A nanobody against a filamentous hemagglutinin family protein

We start with a nanobody modelled with its CDR3 loop lying along a strand of its target, a filamentous hemagglutinin family protein from Pectobacteriaceae. All structures and outcomes here are computed rather than measured.

The target: MVSPNRSTLAGYLEVGGKQASVMVANPYGITCDGCGFINTPQVTLTAGKPQFDAQGKLNGIEVKRGDITLTGQGLDASNSDYLSLISRTAQIKAGLNANDVQVVLGANQIDADGKITA

The starting nanobody: QVQLVESGGGLVQAGGSLRLSCGASGTTFSILYAGWYRQASGKQRELVASITSSGSTDYADSVKGRFTISRDNAKNTVYLQMNSLKPEDTAVYYCKALAGRDIIYRFYWGQGTQVTVSS

Predicted starting complex, target first:
């Protein structure tokens, strides 16, 4: 089931047990208002559509029109090693706390490693 | 290679003012988000003020009403106006910017500028 509505992230997403990297994807857009992450070495937020190969492994991300908006209490990725934001546009209206970050705006296609392919 | 360069630090009497500047060397960059951080001797680096591409600002409680962050997009420069300085404001001040030339944006740090406020 695909929702036509944006995702709004507020509060902390915690990976229980062994740490794991997280991707939150919604091609209609993502809003973070005081969102954060725990036990997540790498975090990707994308307003793109993840693409998977026949084995179910991430093959790339297709980006059309969605945005990422950071508002209110902002985004806390201070407990993560790396934050990736991938969207058509971004509105950074609040604080962005991260150790290392890459923001990709305006690319149409991203590979599994976060490199622009189109 | 692009580098952020801070200027405007120095020694000032309590109650005085300083204006810090942060500019990029090399090719022109767009700044999506920038901040000033400070680190007093033996302390953790802390955020002092931040500014978005739209001009929205946020401040640490300890500096509200005394410090003002601003930016000049044409010059790719970020400023920190520091008024009513206190000895507690003594620190190395660092500029941090989320900046990029085209599609990819990353954090860059400056080298820091010393601010010393004497009693």

Numbering runs sequentially along each chain, with no antibody scheme, and residues are the nanobody's unless I assign them to the target. In CDR3, Ile103 and Tyr105 form backbone hydrogen bonds with target Leu105 and Val103, as neighboring strands do in a sheet. Phe107 rests against target Leu96, Ala98 and Val101. Leu32 and Tyr33 of CDR1 and Thr52 of CDR2 gather around target Ile92. Each step modifies the best design so far, which I call the parent.

The first step changes Ile31 to Ala, Ile103 to Tyr and Ile104 to Pro. Ile31 has no stable contact, Ile103 lies against target Val104, Leu105 and Ile116, and Ile104 meets target Gln102 and Ile116. With these changes, affinity is predicted to decrease. Both CDR3 positions lose target Ile116, and the backbone bond to target Leu105 disappears. Proline may distort the paired strand, though its effect is not isolated.

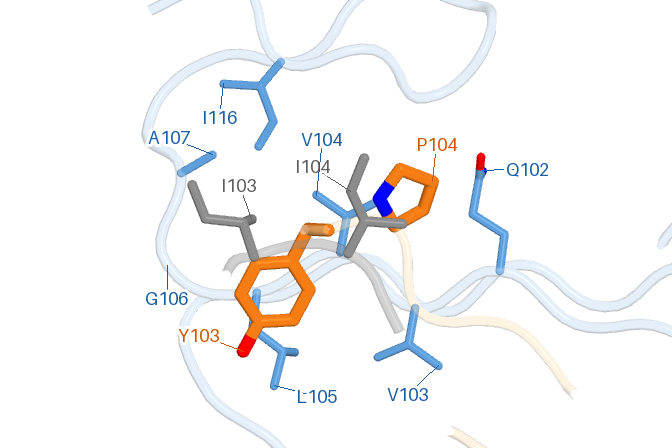
Ile103 to Tyr and Ile104 to Pro near target Gln102, Leu105 and Ile116, with old side chains gray, new ones orange and target residues blue. Each close-up shows one of several predicted models, with close polar atoms joined by dashes; the text goes by what most predictions agree on, which may be fewer bonds.

Next we change Tyr33 to Arg, replacing a ring that sits against target Ile92 and Gly95. The predicted effect on binding is strongly unfavorable. The nanobody can no longer be placed reliably, perhaps because a flexible, charged side chain suits this nonpolar patch poorly.

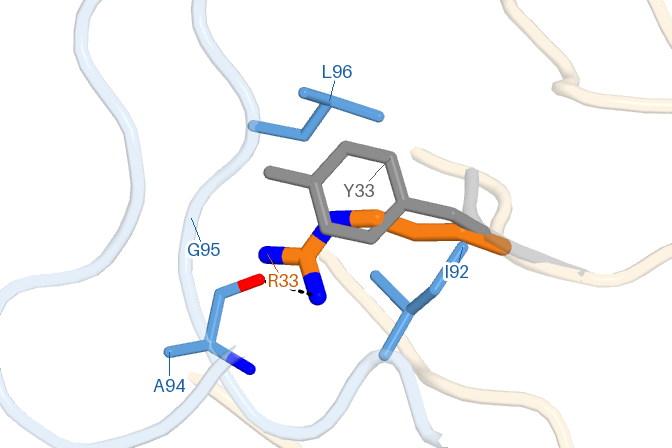
Tyr33 to Arg, with target Ile92, Gly95 and Leu96.

Now take Ala99 to Met, at a CDR3 position with no lasting hold on the target. Relative to the parent, this seems to disfavor the modelled complex. Methionine finds no partner either, so the contacts do not explain the loss.

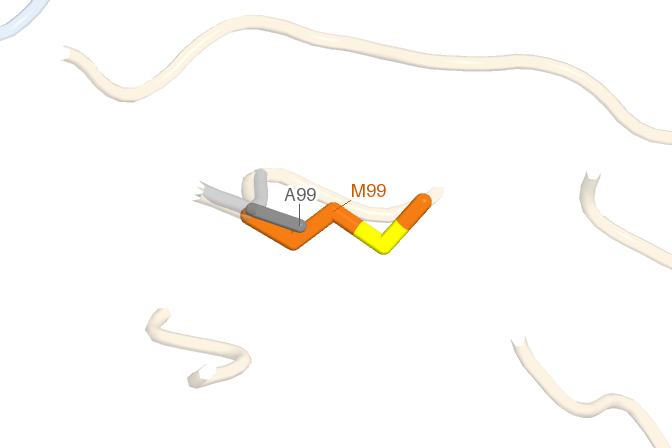
Ala99 to Met, with no target residue close enough to draw.

Leu32 to Arg replaces a side chain that leans on target Ile92. Against the parent, its predicted binding is judged far worse. Arginine only grazes target Ala90 and Leu105, and Tyr105 loses its packing against that leucine. The likely problem is a charge brought into hydrophobic surroundings.

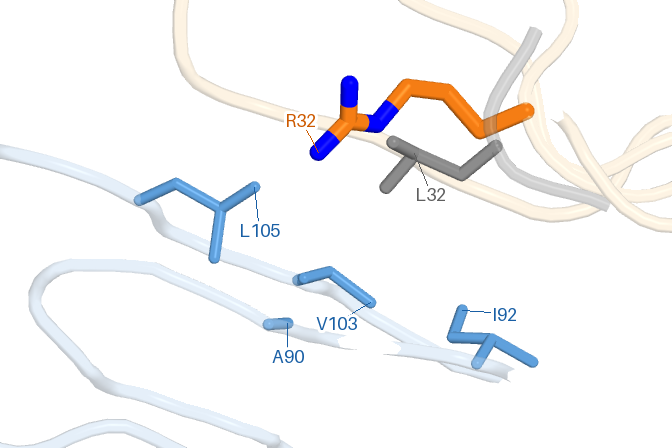
Leu32 to Arg, with target Ala90, Ile92 and Leu105.

The next step combines Leu98 to Ile, Tyr105 to Phe and Arg106 to Ser. Leu98 touches target Val103, Tyr105 engages target Val103 and Leu105, and Arg106 hydrogen-bonds to target Gln102. Affinity is expected to fall sharply. No dependable arrangement emerges, so we cannot say which change does the damage.

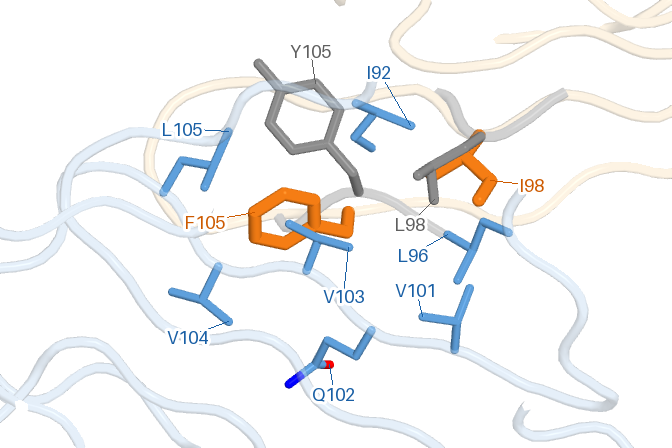
Tyr105 to Phe and Leu98 to Ile, overlaid on the parent's pose, with target Val103 and Leu105.

We then try Leu98 to Gly, Ile104 to Ser and Tyr105 to Phe. Between them, the old residues cover target Gln102, Val103, Leu105 and Ile116. The computed effect is very unfavorable for binding, and the docking becomes uncertain. Stripping two hydrophobic side chains is a plausible cause, although Phe105 may contribute.

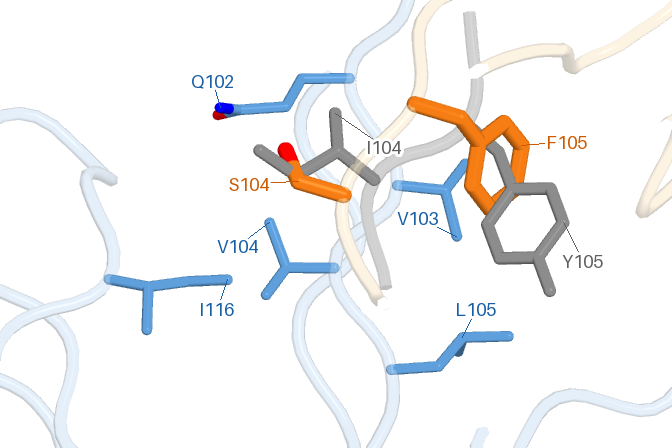
Tyr105 to Phe and Ile104 to Ser, with target Gln102, Val103, Leu105 and Ile116.

Now come Phe29 to Ser, Ser56 to Ile and Ile103 to Tyr. Phe29 has no regular contact, Ser56 in CDR2 just reaches target Lys93, and Ile103 meets target Val104, Leu105 and Ile116. Together they are predicted to favor complex formation, and all three pass into the new parent.

Ile56 now rests against target Lys93, probably using the hydrocarbon stretch of that long side chain. Tyr103 keeps the backbone bond and lies over target Leu105, Gly106 and Ile116, while Ser29 remains unengaged. Elsewhere, Tyr105 gains packing with target Val103, and Phe107 loses target Ala98. Ile56 offers an appealing explanation, but the credit belongs to the set.

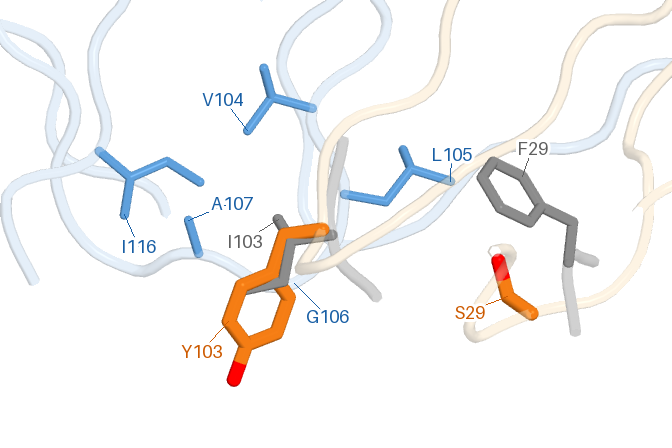
Ile103 to Tyr and Phe29 to Ser, with target Leu105, Gly106 and Ile116.

Tyr103 to Asn takes that ring away from target Leu105, Gly106 and Ile116. Predicted binding is judged about equivalent, and the parent stays. Asparagine retains only the backbone bond to target Leu105, which suggests that the ring's packing adds little.

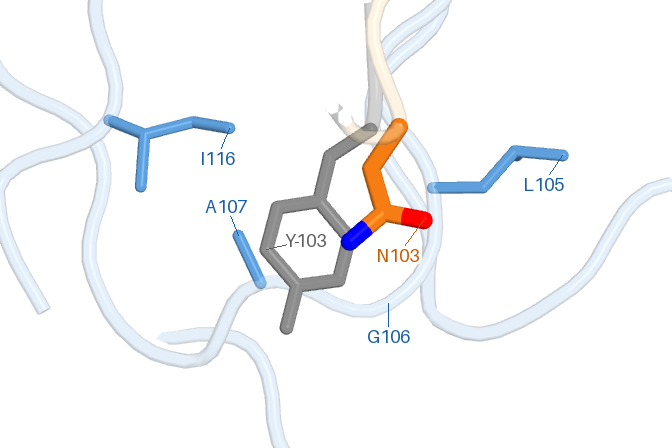
Tyr103 to Asn, with target Leu105, Gly106 and Ile116.

Next are Tyr33 to His, Ile56 to Thr and Tyr103 to Ile. The old residues sit at target Ile92 and Gly95, at target Lys93, and around target Leu105, respectively. Predicted affinity drops steeply. Ile103 packs and keeps its backbone bond, and Ser53 gains a hydrogen bond to the backbone of target Ile92. But His33 and Thr56 only brush the target, and Thr52 loses its packing with that isoleucine. A looser CDR1 and CDR2 patch is the likely cost.

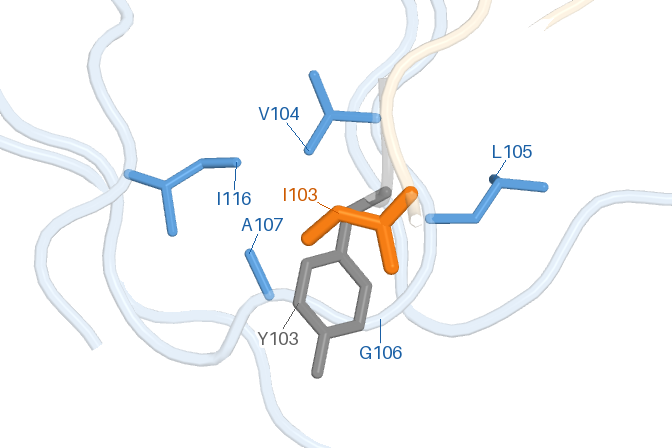
Tyr103 to Ile, with target Val104, Leu105, Ala107 and Ile116.

Consider Tyr103 to Arg, again replacing the ring over target Leu105, Gly106 and Ile116. The predicted effect is favorable for binding, and this variant becomes the parent. Arginine preserves the backbone bond and lies against target Ile116, while Tyr33 picks up target Leu96. Its long stem may supply packing while its charged tip stays in water, but the contacts do not clearly explain the gain.

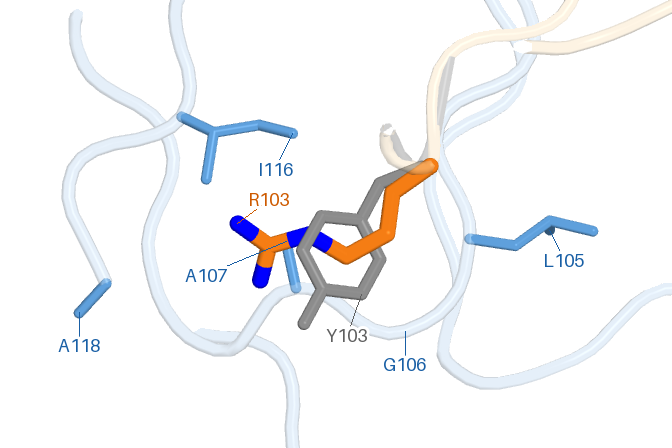
Tyr103 to Arg, with target Leu105, Ile116 and Ala118.

Phe107 to Ile changes a residue that now spans target Leu96 and Val101. In the prediction, this strongly disfavors complex formation. Isoleucine holds only the valine. Tyr33 also loses target Leu96, Thr52 loses target Ala94, and Lys96 loses its hydrogen bond to the backbone of target Ala98, although Arg103 gains packing with target Leu105. The ring probably fills a space that the shorter, branched side chain cannot.

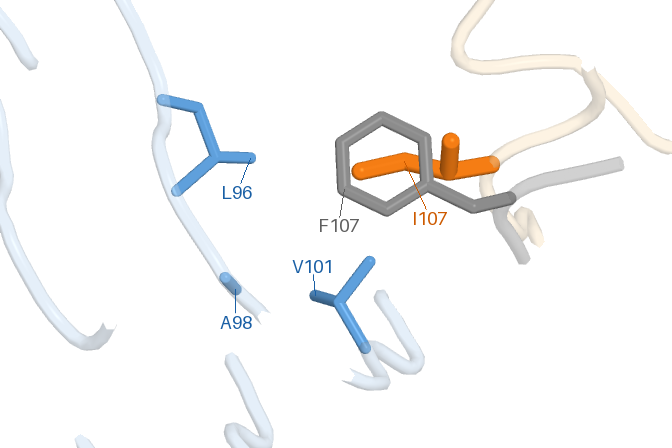
Phe107 to Ile, with target Leu96, Ala98 and Val101.

We move to Leu32 to Val, Tyr33 to Arg and Tyr105 to Trp. Leu32 now only skims the target, Tyr33 covers target Ile92, Gly95 and Leu96, and Tyr105 lies on target Val103 and Leu105. Computed binding comes out far worse, with no trustworthy placement. Arg33 was damaging alone in an earlier parent, making it a likely contributor.

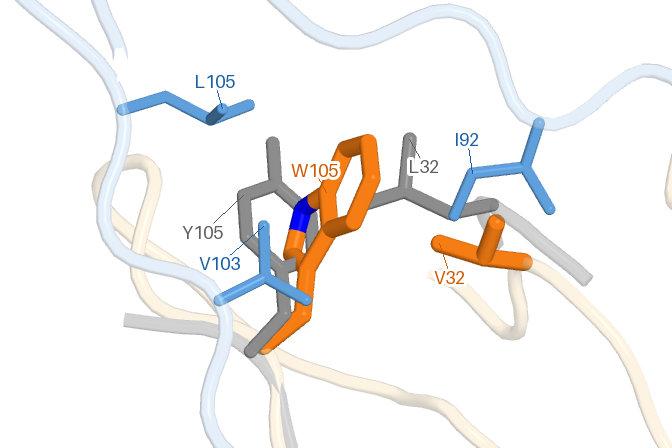
Tyr105 to Trp and Leu32 to Val, with target Ile92, Val103 and Leu105.

Another step joins Ile31 to Ser, Asp58 to Glu and Tyr105 to Trp. Of these, only Tyr105 has consistent contacts, with target Val103 and Leu105. Affinity is expected to decrease. Tryptophan keeps those contacts, Leu32 settles against target Val103, and Arg103 bonds to target Asn108, while Lys96 loses its hydrogen bond. This mixed picture gives no clear cause.

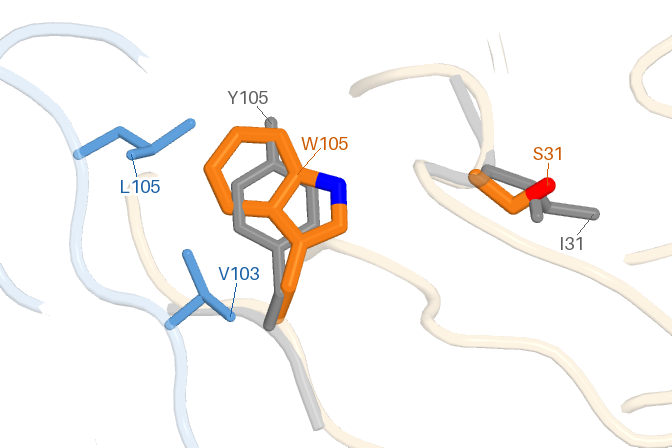
Tyr105 to Trp and Ile31 to Ser, with target Val103 and Leu105.

Now we try Ser30 to Pro, Ser53 to Leu and Asp58 to Glu. Ser53 lightly touches target Ile92, and the others have no regular partner. The predicted effect is roughly neutral, so we keep the parent. Pro30 and Leu53 make no stable contact, and Glu58 just reaches target Gly95. Arg103 gains target Asn108 as Thr52 loses target Ala94. The changed positions seem peripheral enough to tolerate these residues.

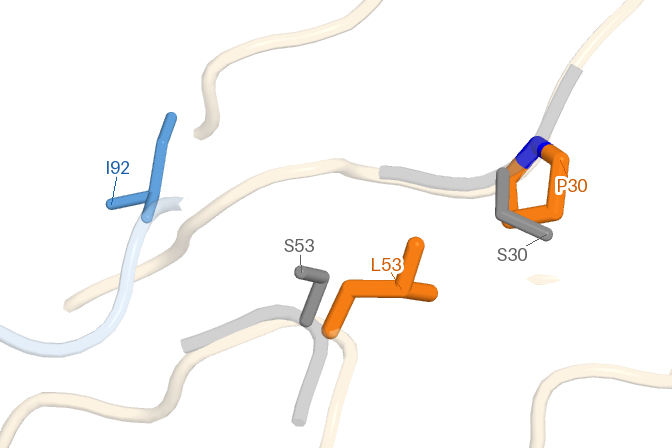
Ser53 to Leu and Ser30 to Pro, with target Ile92.

Then come Ser53 to Leu, Ile56 to Thr and Arg103 to Ile. Ser53 grazes target Ile92, Ile56 leans on target Lys93, and Arg103 engages target Leu105 and Ile116. The modelled complex seems heavily disfavored. Ile103 still packs and Leu53 stays marginal, but Thr56 hardly reaches the lysine, and Tyr33 loses target Leu96. Since Leu53 was just tolerated, suspicion falls on Thr56 and Ile103, a pair also present in an earlier large loss.

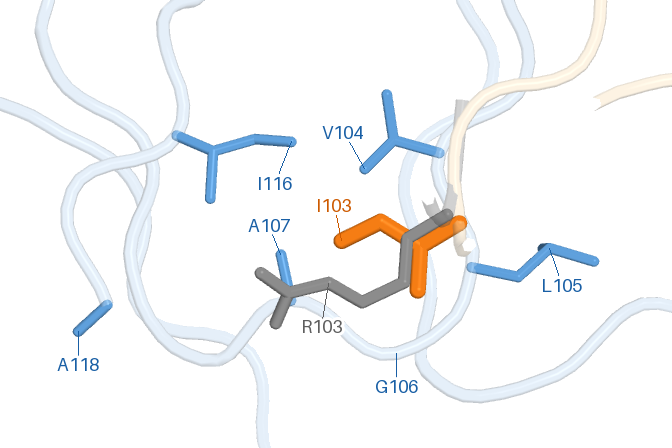
Arg103 to Ile, with target Leu105, Ala107 and Ile116.

Tyr33 to Trp enlarges the ring that covers target Ile92, Gly95 and Leu96. Its predicted binding is judged worse than the parent's. Tryptophan makes no lasting contact, Thr52 loses target Ala94, and the Lys96 hydrogen bond goes. Apparently this site needs a particular size and shape, beyond an aromatic surface.

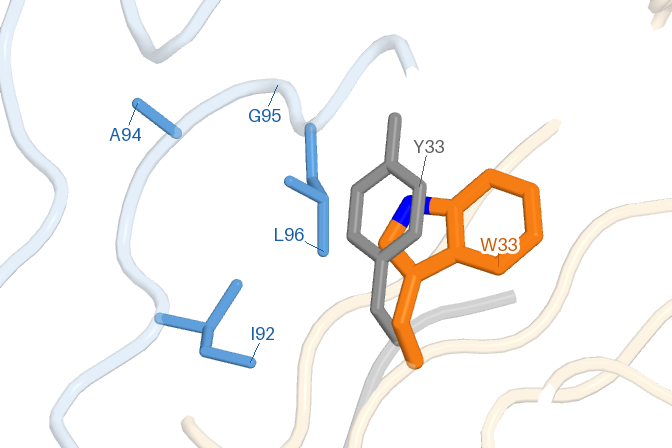
Tyr33 to Trp, with target Ile92, Gly95 and Leu96.

Next we combine Thr52 to Met, Ile104 to Trp and Phe107 to Val. Thr52 bonds to the backbone of target Ile92 and nestles against target Ile92, Lys93 and Ala94. Ile104 meets target Gln102 and Ile116, and Phe107 meets target Leu96 and Val101. Affinity is predicted to fall greatly, and no reliable binding geometry remains. Losing the Phe107 ring may be enough, though the two bulkier replacements could also crowd the interface.

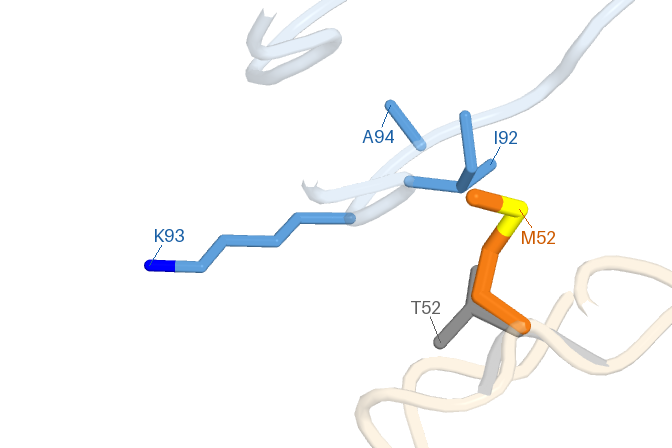
Thr52 to Met, overlaid on the parent's pose, with target Ile92, Lys93 and Ala94.

Now take Leu32 to Val, Leu98 to Phe and Tyr105 to Trp. All three old residues touch target Val103, Leu32 only faintly. The computed effect is highly unfavorable for binding, and the nanobody's position is unresolved. Two larger side chains may compete for room around that valine, but neither is tested alone.

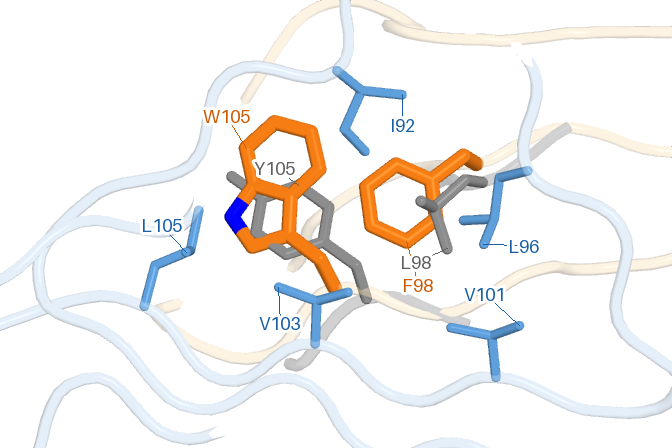
Tyr105 to Trp and Leu98 to Phe, with target Leu96, Val103 and Leu105.

Arg106 to Lys keeps the charge of a residue that hydrogen-bonds to target Gln102. This is predicted to leave complex formation about unaffected, and the parent stays. Lysine merely brushes target Val101 and Gln102, Tyr33 loses target Leu96, and Lys96 loses its bond to target Ala98. None of those lost interactions therefore looks essential.

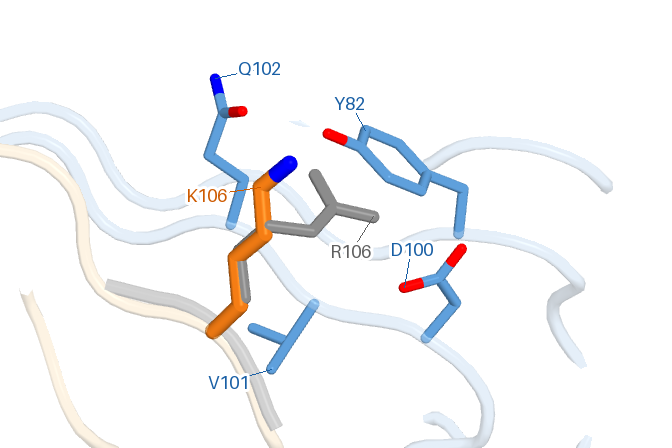
Arg106 to Lys, with target Tyr82, Val101 and Gln102.

The best design overall carries Phe29 to Ser, Ser56 to Ile and Ile103 to Arg, the last reached by way of tyrosine. It is predicted to bind better than the start, with moderate confidence in the modelled interface.

Its sequence: QVQLVESGGGLVQAGGSLRLSCGASGTTSSILYAGWYRQASGKQRELVASITSSGITDYADSVKGRFTISRDNAKNTVYLQMNSLKPEDTAVYYCKALAGRDRIYRFYWGQGTQVTVSS

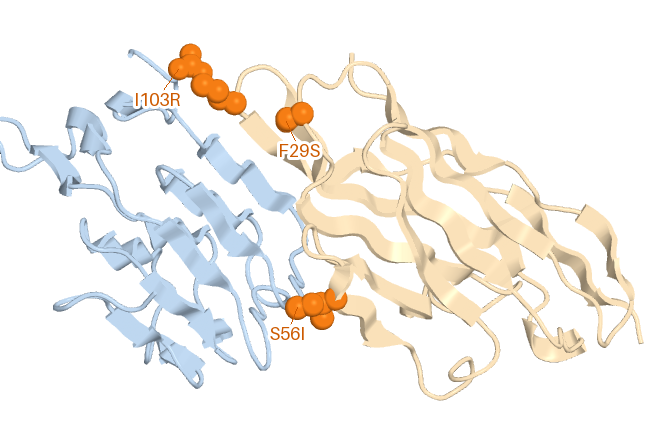
The final complex, with the target pale blue, the nanobody pale orange and side chains that differ from the start as orange spheres.

So what does this target want? The predictions favor a CDR3 strand whose backbone at positions 103 and 105 pairs with target Leu105 and Val103. Arginine does best among the residues tried at 103, and either arginine or lysine serves at 106. Leu98, Ile104 and Tyr105 supply packing along the strand and seem worth keeping, though they are changed only in combinations.

The clearest side-chain preferences are for phenylalanine at 107, against target Leu96 and Val101, and tyrosine at 33, against target Ile92, Gly95 and Leu96. Beside them, the favored design has a nonpolar Leu32, a small hydrogen-bonding Thr52, and a hydrophobic Ile56 against target Lys93, the last two supported only by grouped changes. The predictions argue against arginine at 32 or 33, tryptophan at 33, methionine at 99 and smaller branched residues at 107, and, less certainly, against proline within the paired strand.